Researcher: The target is a CARD domain-containing protein from Lymphocystivirus; its sequence is MRTMNDVDILFKNRVMFIGNLSLSVINGLLDRLLEVKVFTESELEYCNEELKTKSDKIRFLVDSCRNKGNIASNIFLRVLYKLDNDVFSMIKF
The binder is an 88-residue minibinder, and it starts as SEEKIKIIIKLIREEYGDEIEKAVYDGSSGKPYFEIYLEGSERIEKLAKKLGMTEEETNRLFEAFNKEFNKILEEVEKRKKKRKKKKS

Computed backbone of the complex, before any changes:
Amino acid sequence: MRTMNDVDILFKNRVMFIGNLSLSVINGLLDRLLEVKVFTESELEYCNEELKTKSDKIRFLVDSCRNKGNIASNIFLRVLYKLDNDVFSMIKF
Amino acid sequence: SEEKIKIIIKLIREEYGDEIEKAVYDGSSGKPYFEIYLEGSERIEKLAKKLGMTEEETNRLFEAFNKEFNKILEEVEKRKKKRKKKKS
């Protein structure tokens, strides 16, 4: 039976996101997550300054949103829906 | 409060219920039910902000919306299975 669980959707698609998300989408996610206060300025600074590869930034974003729960994960998915329709269309449930 | 959340979810179900049912029942490409879920989630966030709801209240509202959406999915799938059995 299908269910809508944002945390699970992020987990199922983790590898696909690592392979396909652009830096532009990563920056859009960071901007939105800060705006709605899901991420702190320290988390943005960490992602921007301490994580050197795009893949590491994506792992951080996905895993952090999952750990924060369904609301953070939902915001991730909504930002992706708006910013990258092609990657959004690749999501598996 | 729980009662306020119930009223909001009832209104959302009335607004979105038919669209969700059509998307799930037809299995169609019109508007995948995942997109409907995300659009509904955005409306929940905007409504909570407009009403001045606390973070805790907003979280409870979102969880109630998610639970109600999944309940609708189950109901529609059960009706589809019943129709198949009667036709066979």
Where do they meet?

Modeller: On the target, the site combines the N-terminal loop (Met1 to Met4), a greasy patch (Ile9, Leu77, Tyr81, Phe88, Ile91, Phe93), polar Asn70 and Asn74, acidic Asp6, and basic Arg32, Arg78 and Lys82. The binder covers it with helices 2 and 3. Every structure and ranking discussed here is computed; none has been measured in a laboratory.

Researcher: Take F34Y/E35L/L38V on helix 2 with L73I on helix 3. Binder Phe34 and Leu38 both sit in the greasy patch. How does this variant fare?

Modeller: It ranks worse, so the running best stays as it is. Tyr34 keeps the target's Met4, Phe88 and Phe93 but loses Ile9, Leu77 and Ile91. Val38 gives up Leu77, Leu35 gives up Phe88, and Ile73 makes only marginal contact. A likely reason is that a polar hydroxyl and a smaller side chain fill a greasy patch less well, though four changes share the result.

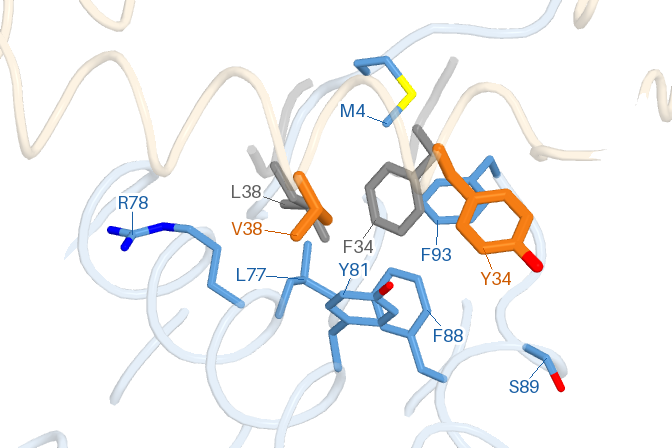
F34Y and L38V near target residues Met4, Leu77, Arg78, Tyr81, Phe88, Ser89 and Phe93, with old side chains gray, new ones orange and target residues blue. In every panel, a dashed line is a polar contact in that particular model; the text goes by what most predictions agree on, which may be fewer bonds.

Researcher: Next is F34L/E42D/E45D/N70P. Glu42 and Glu45 face the target's basic residues, while Asn70 hydrogen-bonds to the backbone of target Met4.

Modeller: Predicted affinity falls, and none of the four is kept. Leu34 holds Phe88, Ile91 and Phe93 but not Met4, Ile9 or Leu77. Asp42 pairs with Arg78 instead of Lys82, and Asp45 loses Arg32. Pro70 has little contact left; proline's side chain cannot hydrogen-bond, which may contribute.

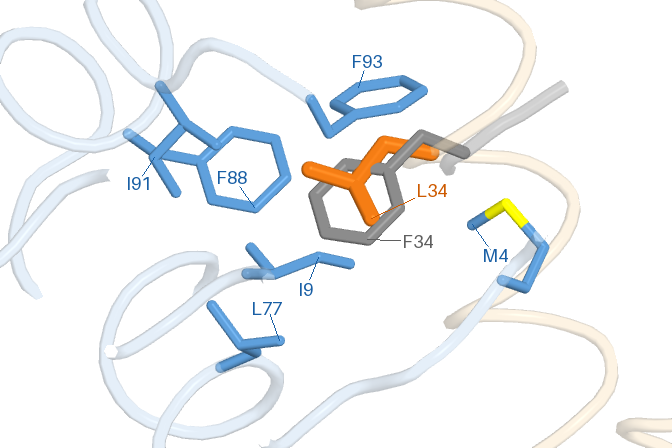
F34L beside target residues Met4, Ile9, Leu77, Phe88, Ile91 and Phe93.

Researcher: What about L38I/E42D/E45D/F62R? Binder Phe62, on helix 3, packs on the target's Asn70, Ile71 and Asn74.

Modeller: It ranks about level with the running best, which is therefore retained. Ile38 keeps all of Leu38's contacts, and Asp42 bridges both Arg78 and Lys82. Asp45 again loses Arg32. Arg62 still packs on Ile71 but lies near Arg78, where like charges should repel. Small gains elsewhere, such as Tyr33 on the target's Phe93, may offset that.

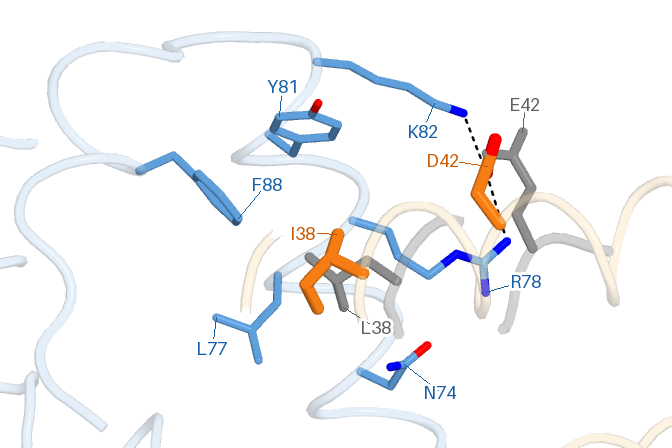
L38I and E42D with target residues Asn74, Leu77, Arg78, Tyr81, Lys82 and Phe88.

Researcher: Consider N66Y/E74D, both on helix 3. Asn66 hydrogen-bonds to the backbone of the target's Met4, and Glu74 packs on Met1.

Modeller: This variant ranks far worse, leaving the running best in place. Tyr66 trades the Met4 bond for one to Asp6 and packs on the target's Asn70. Asp74 scarcely reaches Met1, perhaps because it is shorter. Phe34, Glu45 and Phe62 each lose a contact too. The two changes cannot be separated.

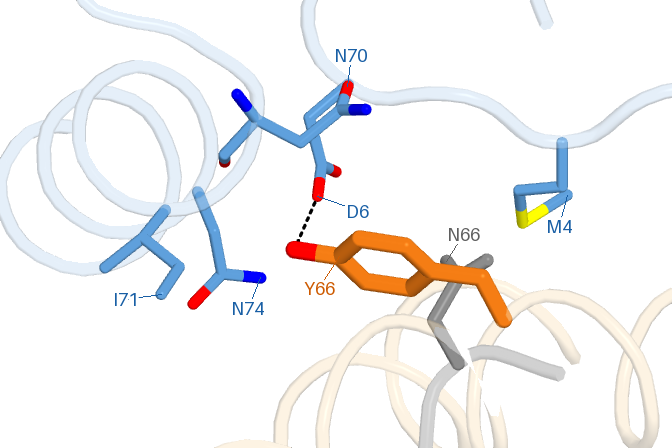
N66Y among target residues Met4, Asp6, Asn70, Ile71 and Asn74.

Researcher: Now F34L/E35D on helix 2. Glu35 packs on the target's Tyr81 and Phe88.

Modeller: Predicted affinity rises, and both changes are carried forward. The contacts don't explain it: Leu34 touches fewer residues than Phe34 did, Asp35 keeps only Tyr81, and the one gain is Glu39 packing on Tyr81. F34L also appeared in a variant that ranked worse, so its companions there probably did the harm.

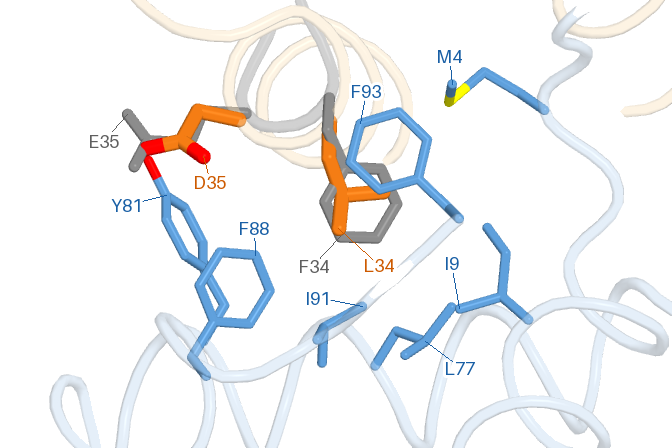
F34L and E35D near target residues Met4, Ile9, Leu77, Tyr81, Phe88, Ile91 and Phe93.

Researcher: How does S41A/E77Q do? Ser41 hydrogen-bonds to the target's Asn74, and Glu77, late in helix 3, packs on Met1.

Modeller: Far worse, and the running best is unchanged. The model cannot place this variant confidently on the target, so there are no new contacts to read. Alanine's side chain cannot make Ser41's hydrogen bond, which is a plausible cost, but the pair was tested together.

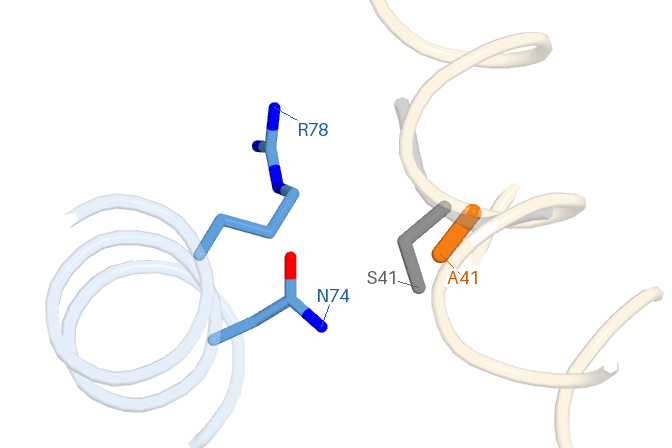
S41A, laid onto the earlier design's pose, with target residues Asn74 and Arg78.

Researcher: And D35E/N70R, which restores Glu35 and puts a long, positive side chain at position 70?

Modeller: Predicted affinity falls sharply; neither change is kept. Glu35 regains Phe88, and Arg70 keeps Asn70's contacts while adding the target's Phe93. Yet the whole binder shifts: Tyr37 leaves Met4, Leu38 leaves Tyr81, and Glu39 loses its hydrogen bond to Tyr81. Arginine's bulk may force that shift.

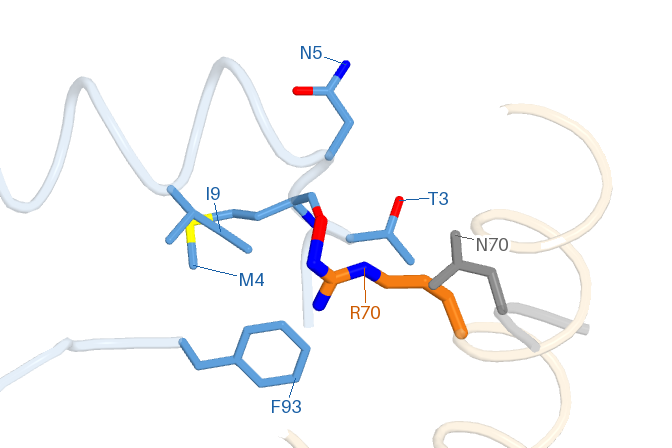
N70R beside target residues Thr3, Met4, Asn5, Ile9 and Phe93.

Researcher: Try G30D/D35I/N66F/E77Q. Gly30 has no steady contact with the target.

Modeller: It ranks better, and all four changes join the running best. Ile35 packs on Tyr81 and Phe88. Phe66 gives up the Met4 backbone bond but packs on the target's Asn70, Ile71 and Asn74. Gln77 stays on Met1 and adds a hydrogen bond to the backbone of Arg2. Asp30 still touches nothing steadily. Added nonpolar packing at 35 and 66 is a reasonable explanation, though no single change can be credited.

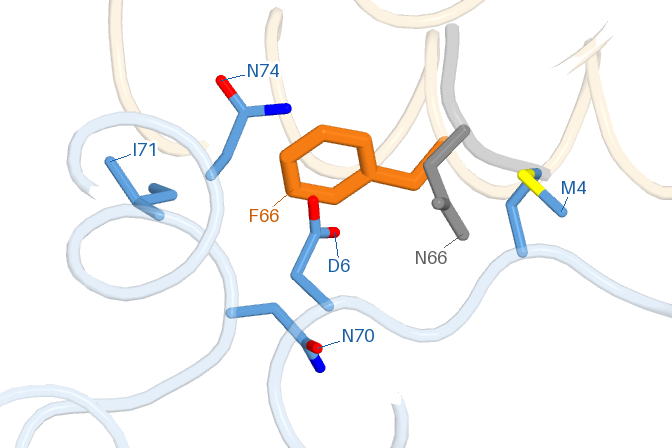
N66F near target residues Met4, Asp6, Asn70, Ile71 and Asn74.

Researcher: Then E42D/F62L. In the running best, Glu42 bridges Arg78 and Lys82, and Phe62 packs on Ile71.

Modeller: This one ranks far worse and is dropped. Asp42 keeps Arg78 but loses Lys82, while Leu62 still packs on Ile71. The pose shifts, and Tyr33 leaves the target's Arg2 and Met4. Asp42 held both bridges in the L38I variant, so its shorter length alone doesn't explain the drop.

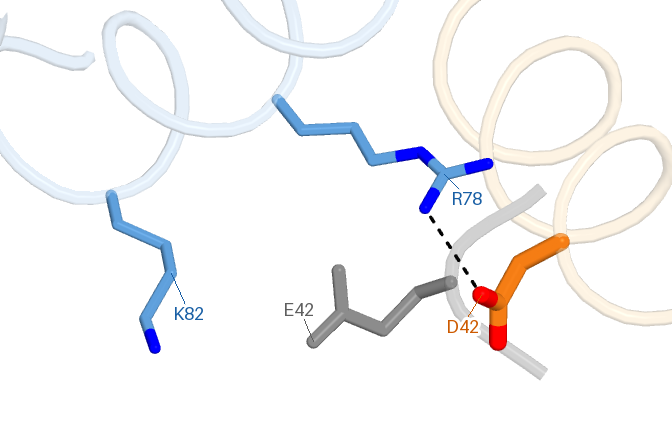
E42D facing target residues Arg78 and Lys82.

Researcher: What of Y37W/F62G/F66Y/N70D? Tyr37 packs on the target's Met4 and Asp6 and hydrogen-bonds to Asp6.

Modeller: Predicted affinity drops by a large margin, and the running best stands. No reliable placement emerges, so the new contacts are unknown. Gly62 has no side chain to pack on Ile71, a probable loss, but any of the four could be responsible.

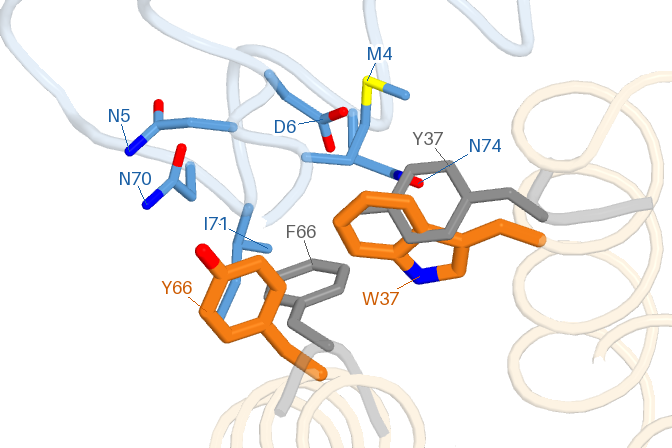
F66Y and Y37W with target residues Met4, Asn5, Asp6, Asn70, Ile71 and Asn74.

Researcher: E55L/F62L keeps a greasy residue at 62. Glu55, on helix 3, has no steady contact with the target.

Modeller: It still ranks far worse, with the binder's position again uncertain, and neither change is adopted. Leucine is smaller than phenylalanine and not aromatic, which may matter at 62, but E55L came along with it and the contacts cannot settle the question.

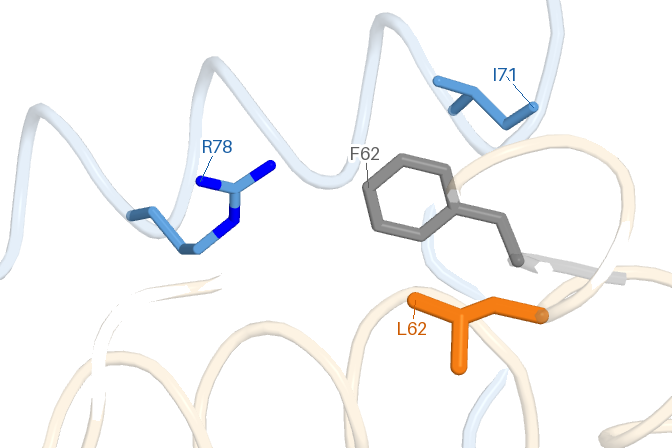
F62L, laid onto the earlier design's pose, near target residues Ile71 and Arg78.

Researcher: How about Y37Q/S41M, two neighbours one turn apart on helix 2?

Modeller: Far worse; Tyr37 and Ser41 stay. Gln37 hydrogen-bonds to the target's Asp6 and Asn74 but no longer packs on Met4. Met41 packs on Ile71 and Asn74 in place of Ser41's hydrogen bond, which its side chain is poorly suited to replace. Glu42 also loses its bridge to Arg78.

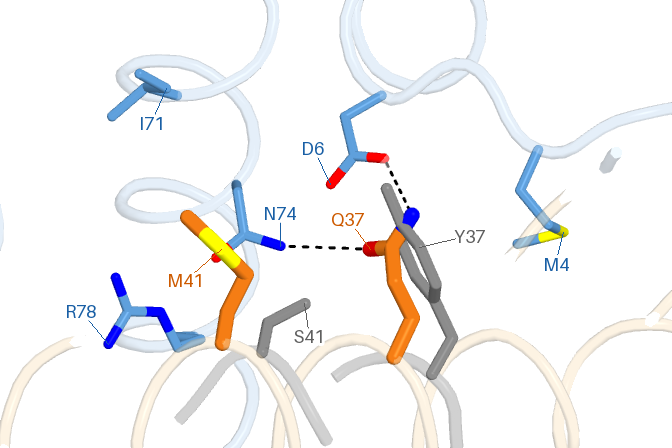
Y37Q and S41M among target residues Met4, Asp6, Ile71, Asn74 and Arg78.

Researcher: Next, S41Q/E42Y/F66D/N70I.

Modeller: The variant ranks far worse, without a trustworthy pose, and the running best is kept. Tyr42 lacks the negative charge that pairs with Arg78 and Lys82, so those bridges cannot form there. How much the other three changes cost is unclear.

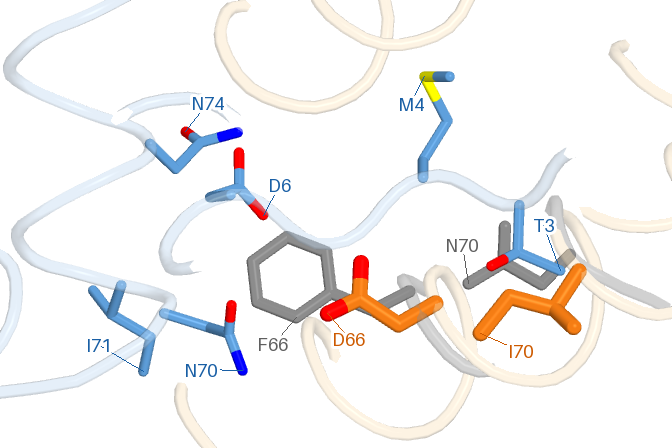
F66D and N70I, laid onto the earlier design's pose, with target residues Thr3, Met4, Asp6, Asn70, Ile71 and Asn74.

Researcher: And I35P/N70Y/L73N/Q77L? Leu73 packs on the target's Thr3.

Modeller: Predicted affinity falls steeply, so all four are discarded. Pro35 still packs on Tyr81 and Phe88, but Tyr70, Asn73 and Leu77 have no steady contact. The binder shifts, and Tyr33 and Tyr37 leave Met4. Proline tends to disrupt helices, which may contribute.

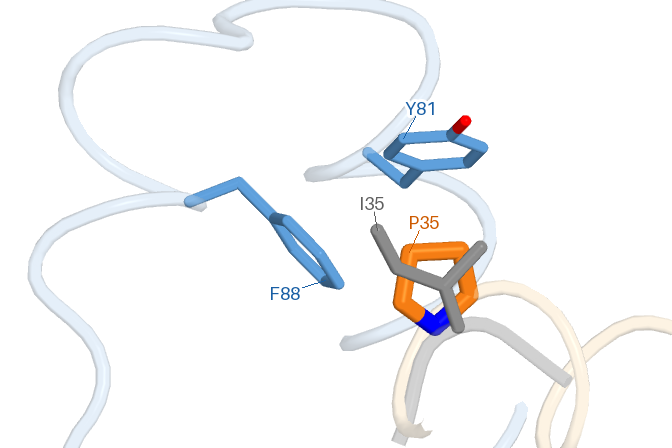
I35P beside target residues Tyr81 and Phe88.

Researcher: Now K31M/Y37N on helix 2 with E63N/V76A on helix 3. Lys31 and Val76 have no steady contact, and Glu63 only grazes Ile71.

Modeller: This variant ranks better, and all four changes are carried forward. Met31 packs on the target's Phe88, Ser89 and Phe93, a nonpolar match that probably helps. Asn37 keeps Met4 and swaps its Asp6 hydrogen bond for one to Asn74. Leu34 gains Met4, though Tyr33 loses its contacts. Positions 63 and 76 look no different at the interface.

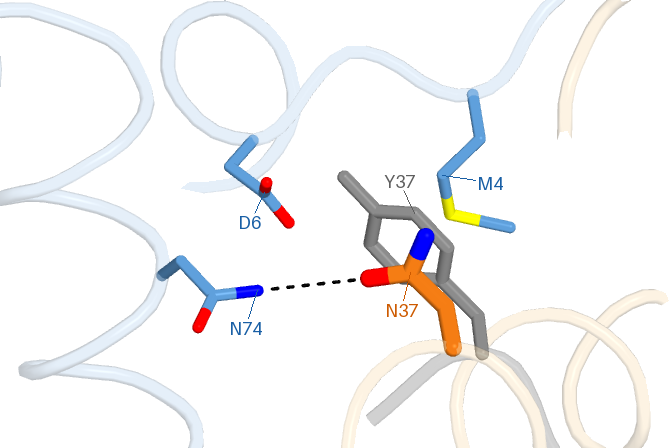
Y37N near target residues Met4, Asp6 and Asn74.

Researcher: Finally for helix 2, L34H/N37E/E42D, with E2K on helix 1, away from the target.

Modeller: It ranks far worse, and the running best holds. His34 keeps Ile9 and Phe93 but loses Met4, Phe88 and Ile91. Glu37 still hydrogen-bonds to Asn74 but sits near Asp6, where two negative charges should repel. Asp42 keeps both bridges. On helix 3, Asn70 loses its bond to the Met4 backbone.

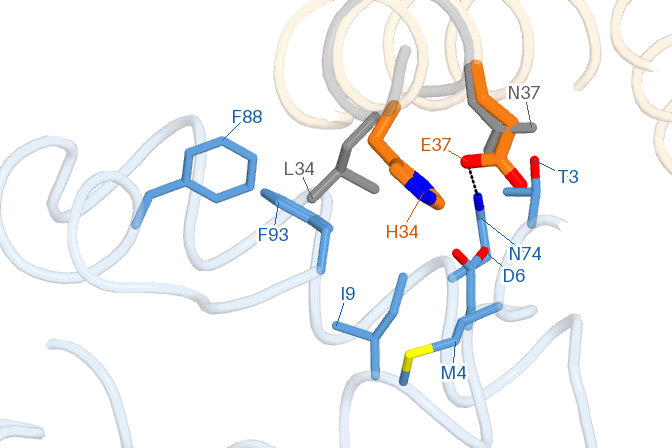
L34H and N37E with target residues Thr3, Met4, Asp6, Ile9, Asn74, Phe88 and Phe93.

Researcher: Which design is best overall, and what does it carry?

Modeller: The K31M/Y37N/E63N/V76A variant, which ranks far better than the start. With the earlier gains, it differs from the start by G30D, K31M, F34L, E35I, Y37N, E63N, N66F, V76A and E77Q. Its sequence is SEEKIKIIIKLIREEYGDEIEKAVYDGSSDMPYLIINLEGSERIEKLAKKLGMTEEETNRLFNAFFKEFNKILEEAQKRKKKRKKKKS

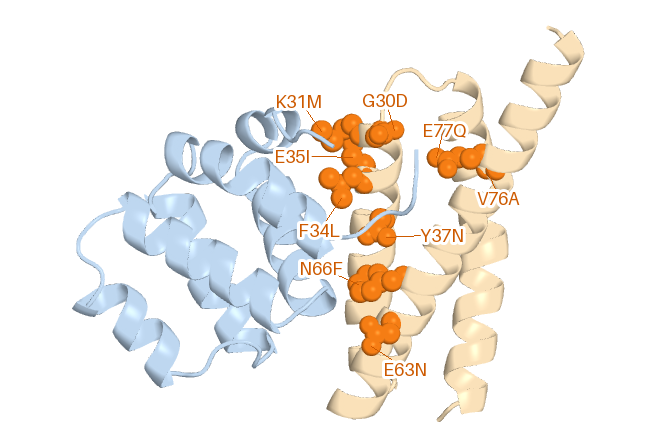
The whole final complex, target pale blue and binder pale orange, with the side chains that differ from the start as orange spheres.

Researcher: So what does this target want from a binder?

Modeller: The predictions favor nonpolar side chains at 31, 34, 35 and 38, against the target's Phe88 and its greasy neighbours. Leucine at 34 ranks well in company, while tyrosine and histidine appear only in losing variants. At 66, phenylalanine is favored over tyrosine or aspartate.

Polar positions matter as well. Small Ser41 sits beside Asn74, and every replacement tried there belongs to a variant that ranks far worse. Asn70 reaches the Met4 backbone, and no substitute at 70 appears in a winner. Asn37 is favored, while glutamate there risks repulsion from Asp6.

Glutamates at 42 and 45 suit Arg32, Arg78 and Lys82. Aspartate at 42 is never in a winning variant, but once ranks level, so its cost is uncertain. Phe62 is worth keeping, with similar doubt: arginine there also ranked level, in a different background.

What to avoid is bulk at 70, proline within helix 2, and lost negative charge opposite the basic patch. Most of these changes were tested in groups, so each is a lead to test singly, not a rule.